Researcher: The target is a cupredoxin domain-containing protein from Enterobacterales.

Target sequence: MRLTLTTLLFLSFLSIARADERPVFNLELTEKGFIPEILNVPANTRIKIKMLNSTTKVAELESFDMKFEKIATPGNSITVLTGPLHPGDYTFFDDYSVNNLRGKVVAKGISK

Starting binder sequence: PSLLARIMVRRLRRIYRREKRKFYRRYRRLKRRGKTDGEAARALKILEARFQAFKAMYRRMVIALAGPEALLENSFQADEDDDDQ

Predicted starting complex, target first:
């Protein structure tokens, strides 16, 4: 079966447009802290972290280890992208909290 | 906010994002070294304090120019070109 150059470019374009299959891991910020406080994710994988801000105050999901920051208004969700992460622990926090409420992403290798 | 204020906030945001990228690179290196080098661990704490002071000044300038809601467009995520080797 012969494919024209136009057909190859079109298939390639469609693959790119539909290629965002990053797994999503949910996180919630409450007045008492993050739920879960320890978020388990696969290592060596690009992921999305979706956080709901369940507090009544502006929050900022931030991580120096994973290199992101994003402000979440009360009652709203935000999404940050991270990875691929080597196996290990990666701290995140709410930069606007009085106590700098903290959590941890644990990146684990894929088990066989 | 006025057109001038919006232009100035965009410039400030660009500067902030550039400095944030520099900070992340230095942070990662100093954190790695700091596991076995006490001077690197001390330098990391200084770097963090300097960056937080810079971030506080940036926030104040954005608020003064365009109000606190202008901060809601702040977000940063590392490019794929991280130096995680």
């Amino acid at each position: 079966m012969r494919l024209t150059l136009t057909t190859l470019l079109f298939l390639s374009f469609l693959s790119i447009a539909r290629a965002d299959e990053r797994p999503v891991f949910n996180l919630e910020l409450t007045e008492k802290g993050f739920i879960p406080e320890i978020l388990n994710v696969p290592a060596n994988t690009r992921i999305k972290i979706k956080m709901l801000n369940s507090t009544t105050k502006v929050a900022e999901l931030e991580s120096f280890d994973m290199k992101f920051e994003k402000i979440a208004t009360p009652g709203n969700s935000i999404t940050v992208l991270t990875g691929p992460l080597h196996p290990g622990d990666y701290t995140f926090f709410d930069d606007y909290s009085v106590n700098n409420l903290r959590g941890k992403v644990v990146a684990k290798g894929i088990s066989k | 906010p006025s057109l001038l204020a919006r232009i100035m906030v965009r410039r400030l945001r660009r500067i902030y994002r550039r400095e944030k990228r520099k900070f992340y690179r230095r942070y990662r290196r100093l954190k790695r070294r700091g596991k076995t080098d006490g001077e690197a661990a001390r330098a990391l704490k200084i770097l963090e304090a300097r960056f937080q002071a810079f971030k506080a000044m940036y926030r104040r300038m954005v608020i003064a120019l365009a109000g606190p809601e202008a901060l809601l467009e702040n977000s940063f995520q590392a490019d794929e070109d991280d130096d995680d080797q």

Modeller: All structures and binding effects here are computed predictions, not experimental measurements.

Researcher: Would F23K/E80F in the binder help or hurt the interaction with the target?

Modeller: Hurt, and badly, the prediction says. Binder F23, on helix 1, rests against target F64, while binder E80, on helix 4, forms a salt bridge with target R46. The mutant has no reliable pose, so its contacts are unknown. Putting a charge beside an aromatic ring and removing an ion pair could both cost something, but the swaps cannot be judged separately.

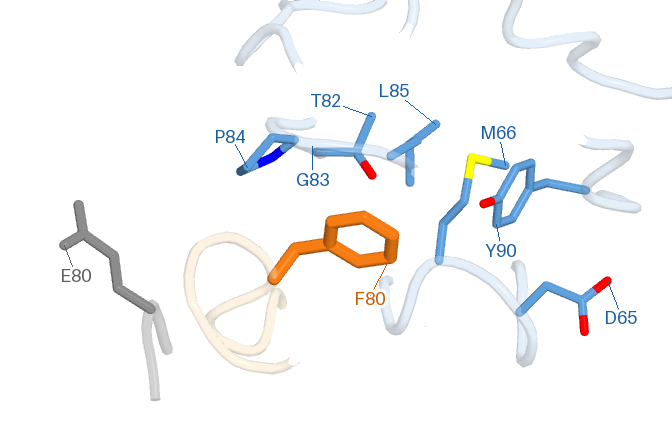
E80F, with the mutant laid onto the earlier pose, showing the old side chain in gray, the new in orange, and target residues including D65, M66 and P84 in blue. Here and below, any dashes link polar atoms that lie close in one sampled model; the text follows the consensus of the predictions, so the two can differ.

Researcher: Does K20F leave binding unchanged?

Modeller: No, predicted binding falls steeply. Binder K20, on helix 1, makes salt bridges with target E62 and E69, which phenylalanine cannot do. That loss may matter in these surroundings, though the mutant cannot be placed with enough confidence to tell.

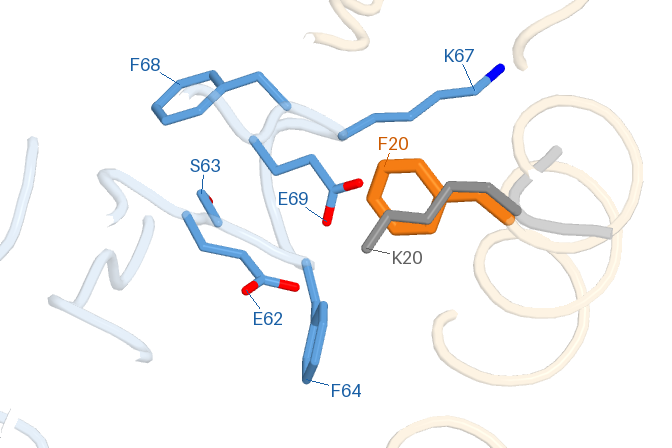
K20F among target residues including E62, F64, K67 and E69.

Researcher: Rate Q52M: helps, hurts, or neutral?

Modeller: Helps, as modelled. Binder Q52, on helix 2, only grazes target F64 and D95, whereas methionine settles against F64. A flexible, nonpolar side chain probably suits that ring better than a polar amide does. This mutant becomes the working design.

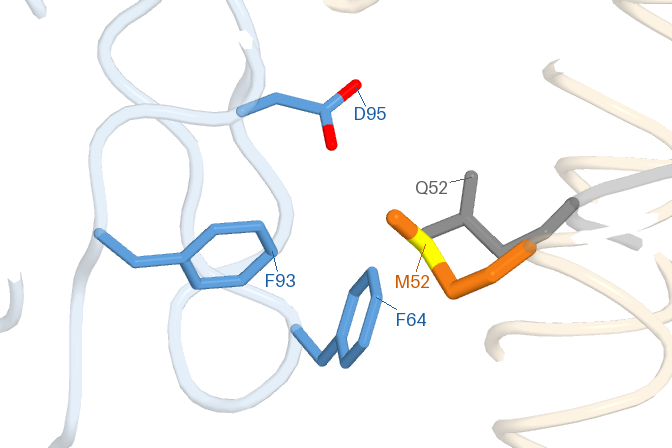
Q52M with target F64, F93 and D95.

Researcher: With M52 in place, can I order K20F without worrying about losing binding?

Modeller: No, binding is expected to drop sharply. In the working design, binder K20 lies along target E69 and pairs with its charge. Phenylalanine instead lies against target K67 and E69, which apparently does not repay the lost salt bridge here.

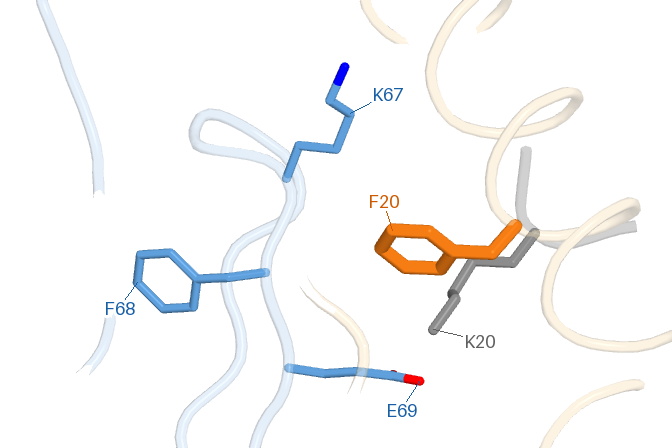
K20F with target K67, F68 and E69.

Researcher: Would K55R help or hurt?

Modeller: It is predicted to hurt a great deal. Binder K55, on helix 2, forms salt bridges with target E60, E62, E69 and D95. Arginine keeps the charge, yet no dependable pose emerges. My inference is that this acidic cluster accommodates lysine's compact tip better than arginine's broad, flat one.

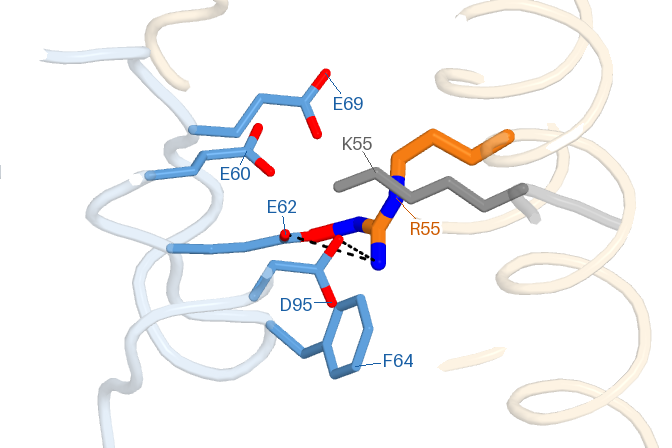
K55R with target E60, E62, F64, E69 and D95.

Researcher: Does K20N/E80D leave binding unchanged?

Modeller: No, computed binding goes far down. Binder K20's salt bridge to target E69 disappears, and the shorter, neutral asparagine hardly reaches that residue. Binder position 80 has no lasting contact in either the working design or the mutant. That points toward K20N, although the pair does not isolate it.

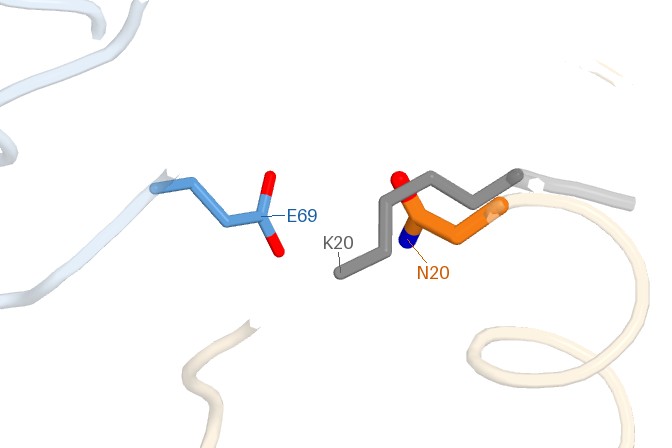
K20N with target E69.

Researcher: How would you rate Y27M: helps, hurts, or neutral?

Modeller: Hurts, by a wide predicted margin. Binder Y27, on helix 1, sits against target F64 and D65 and hydrogen-bonds to D65. Methionine retains only the F64 contact. Tyrosine's ring and polar tip may be a better match for a spot where nonpolar and acidic surfaces meet.

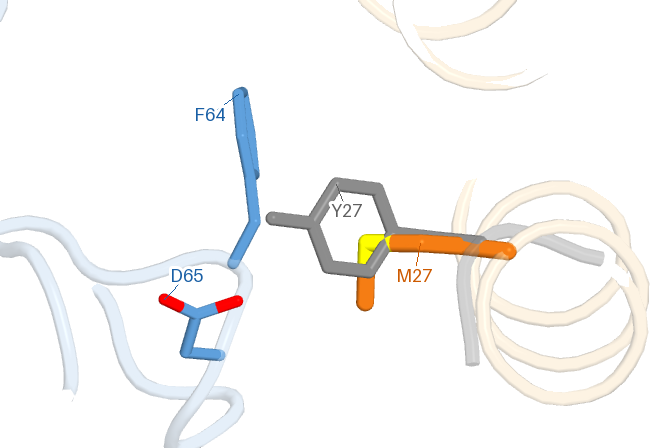
Y27M with target F64 and D65.

Researcher: Can I order Y24L without risking binding?

Modeller: Yes, binding is predicted to improve. On binder helix 1, leucine touches target F64 and K67, just as tyrosine does. Elsewhere, binder F76 gains contact with target K67, and binder E48 loses contact with target F64. The smaller side chain may fit more comfortably, but the contacts do not clearly explain the gain. L24 joins M52 in the working design.

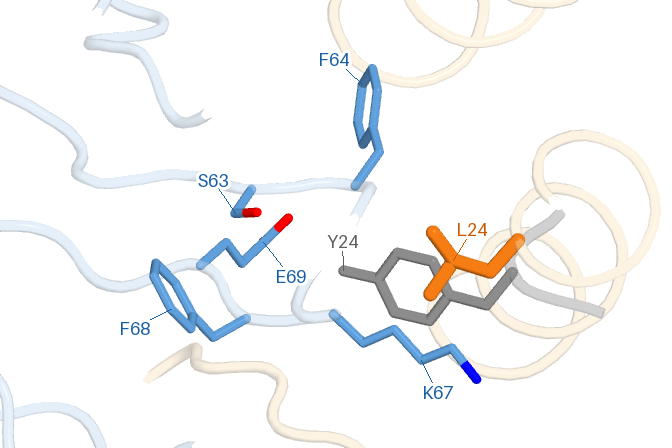
Y24L with target residues including S63, F64 and K67.

Researcher: Would K20F/R28A help or hurt the interaction?

Modeller: Help, according to the prediction. Binder position 20 trades salt bridges with target E62 and E69 for packing against target F64 and E69. Binder R28, also on helix 1, sits near the like charge of target K67, while alanine makes no stable contact. Binder E48 regains target F64, binder Q77 picks up target V80, and binder F76 stops packing against target E69.

K20F alone is heavily disfavored with binder Y24 and R28 present. Here L24 or A28 may let the ring reach target F64, and removing the arginine may relieve repulsion. Neither swap can take sole credit, and both enter the working design.

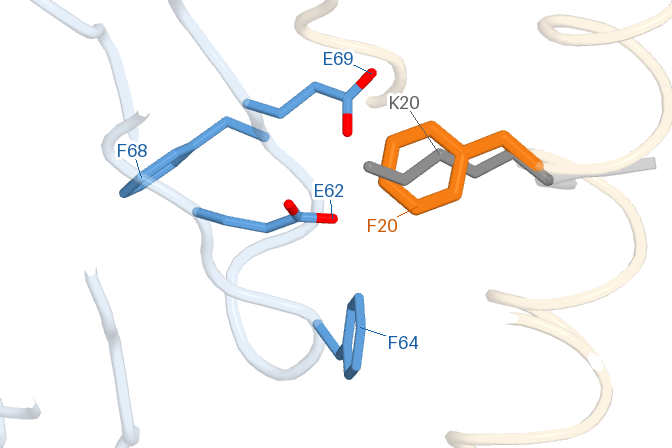
K20F with target E62, F64, F68 and E69.

Researcher: Does L24R/D79I leave binding as it is?

Modeller: No, modelled binding drops severely. Binder L24 nestles against target F64 and K67, while binder D79, on helix 4, has no regular partner. The mutant's placement is too uncertain to give contacts. Arginine could disturb the packing and repel target K67, but a cost from D79I cannot be excluded.

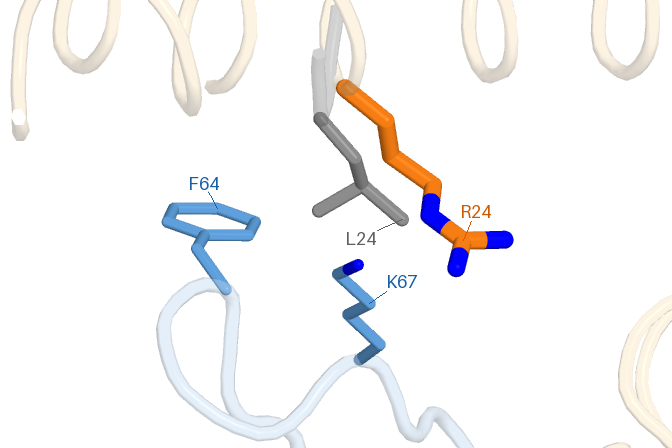
L24R with target F64 and K67.

Researcher: Rate D83S: helps, hurts, or neutral?

Modeller: Neutral, in the prediction. Binder D83, on helix 4, only brushes target R46, and serine holds no contact, so there seems little to lose. Binder Y27 gains packing against target D65 without evident benefit. The working design keeps D83.

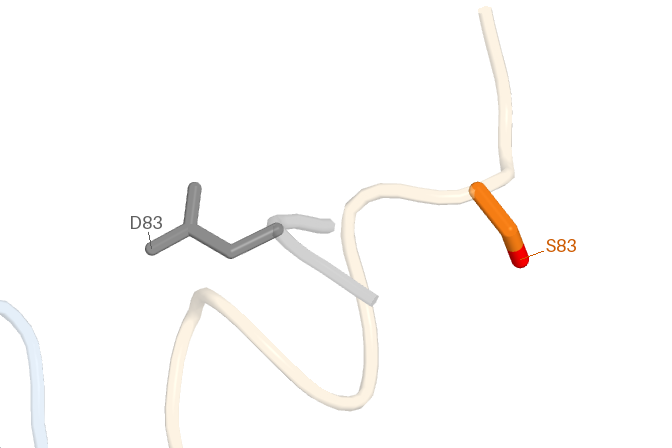
D83S, with the old binder laid onto the new pose and no target residue near enough to draw.

Researcher: Can I order E80D alone without worrying about losing binding?

Modeller: Yes, predicted binding holds about steady. Binder E80 now just skims target R46 and L81, and the shorter aspartate has no persistent contact. This supports K20N as the costly part of K20N/E80D, though the background differs. The working design stays as it is.

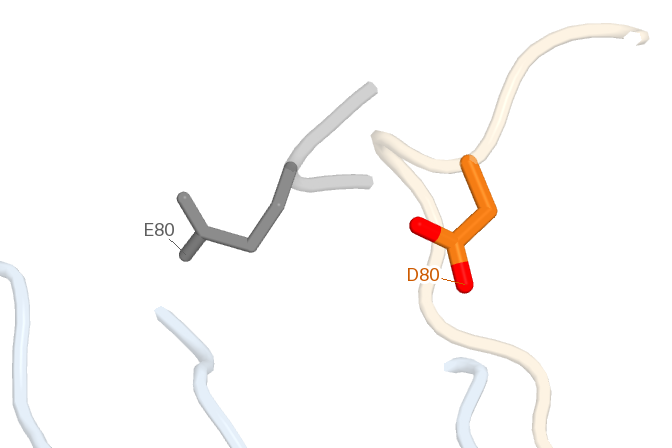
E80D, with the old binder laid onto the new pose and no target residue within drawing range.

Researcher: Would F20Y/Y27I help or hurt?

Modeller: Hurt, with a large predicted loss. Binder Y20 keeps the contacts with target F64 and E69 and adds packing and a hydrogen bond to target E62. Binder I27 still touches target F64, as Y27 does. Meanwhile, binder M52 loses F64, binder Q77 shifts from target V80 to F68, and binder F76 regains packing against target E69. Poorer enclosure of F64 may outweigh the new hydrogen bond, but I cannot assign that to either swap.

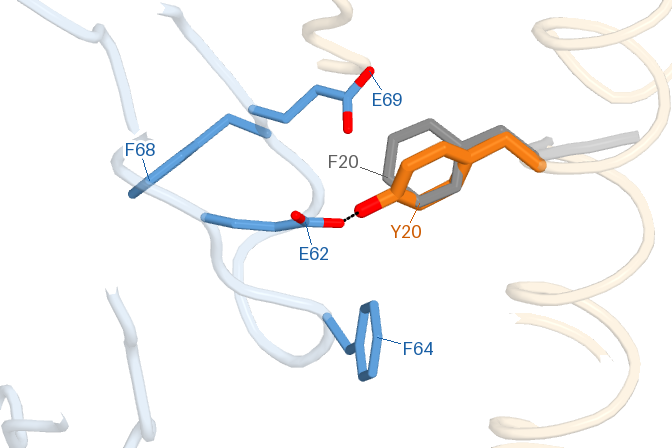
F20Y with target E62, F64, F68 and E69.

Researcher: Does F23V leave binding unchanged?

Modeller: No, binding is computed to go down. Binder F23 presses against target F64, which the smaller valine scarcely reaches. Binder Y27 gains contact with target D65, evidently without making up the difference. Being nonpolar seems insufficient at position 23 without reach, and F23 stays.

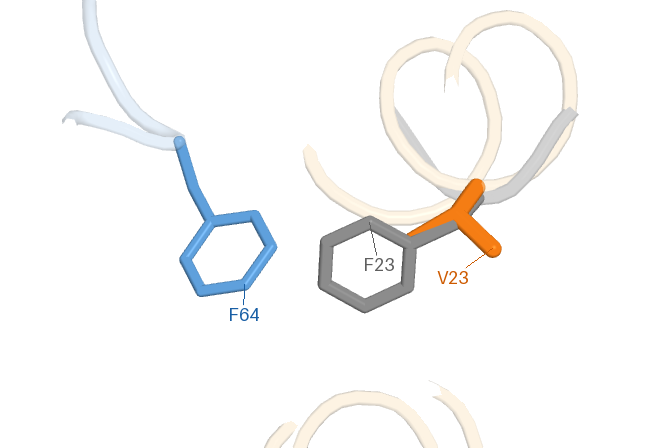
F23V with target F64.

Researcher: Your rating for S75K: helps, hurts, or neutral?

Modeller: Neutral, as predicted. S75, on the binder's strand, makes only glancing contact with target E69 and K70. Lysine lies against K70, but any benefit from that packing may be offset by bringing like charges together. The swap is not carried forward.

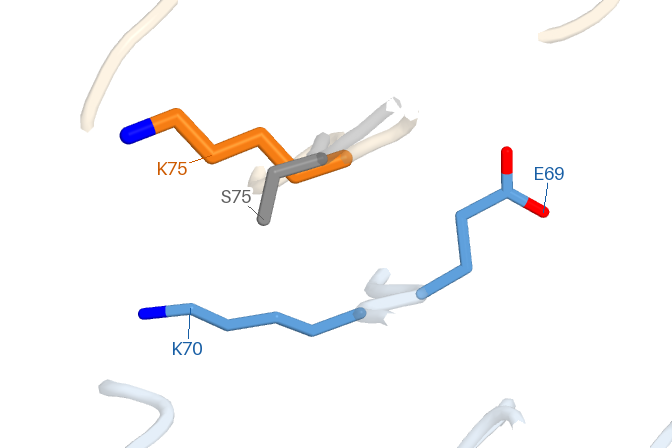
S75K with target E69 and K70.

Researcher: Can I order D79E without fear of losing binding?

Modeller: Yes, binding is expected to stay much the same. Binder D79 has no sustained contact, and the longer glutamate only brushes target G83. The charge is conserved at what looks like a peripheral position. The working design keeps D79.

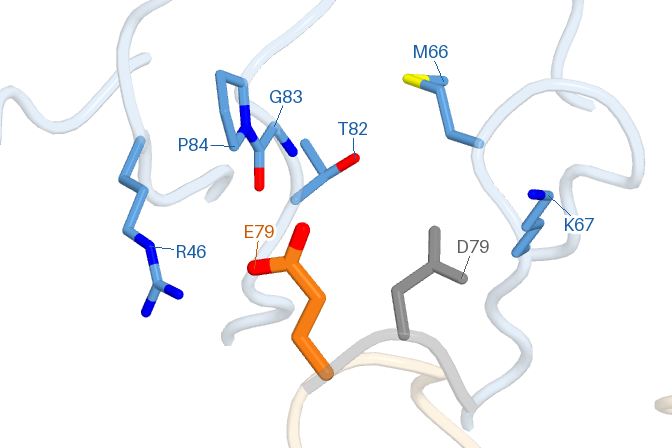
D79E with target residues including R46, K67 and G83.

Researcher: Which design comes out best overall?

Modeller: The one carrying K20F/Y24L/R28A/Q52M. It is predicted to bind far better than the starting binder, and its interface is modelled with confidence.

Its sequence: PSLLARIMVRRLRRIYRREFRKFLRRYARLKRRGKTDGEAARALKILEARFMAFKAMYRRMVIALAGPEALLENSFQADEDDDDQ

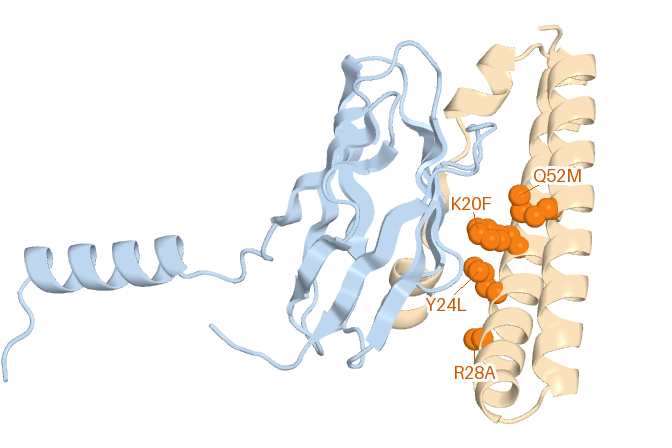
The whole final complex, with the target in pale blue, the binder in pale orange and the side chains that differ from the start as orange spheres.

Researcher: What does this target want from a binder?

Modeller: The predictions favor a largely nonpolar pocket around target F64, built from binder F20, F23, L24, Y27, F51 and M52, with E48 alongside. They prefer aromatic rings at 23 and 27, leucine over tyrosine at 24, and methionine over glutamine at 52. Phenylalanine at 20 is favored only in the company of L24 and A28; with Y24 and R28, lysine does much better.

They also favor positive charges facing the target's acids: binder K55 among target E60, E62, E69 and D95, binder R59 at target E60 and D95, and binder K31 at target D65. Binder Y16 hydrogen-bonds to target E69, and binder Q77 to the backbone of target L81, while binder F76 and A78 pair backbone to backbone with target E69 and K67. Of these binder positions, only 55 is probed by a swap.

The predictions argue against arginine at binder 55, smaller side chains at 23 or 27 and, less certainly, positive charge at 23, 24 or 28, near target F64 and K67. The single swaps at binder 75, 79, 80 and 83 make little predicted difference.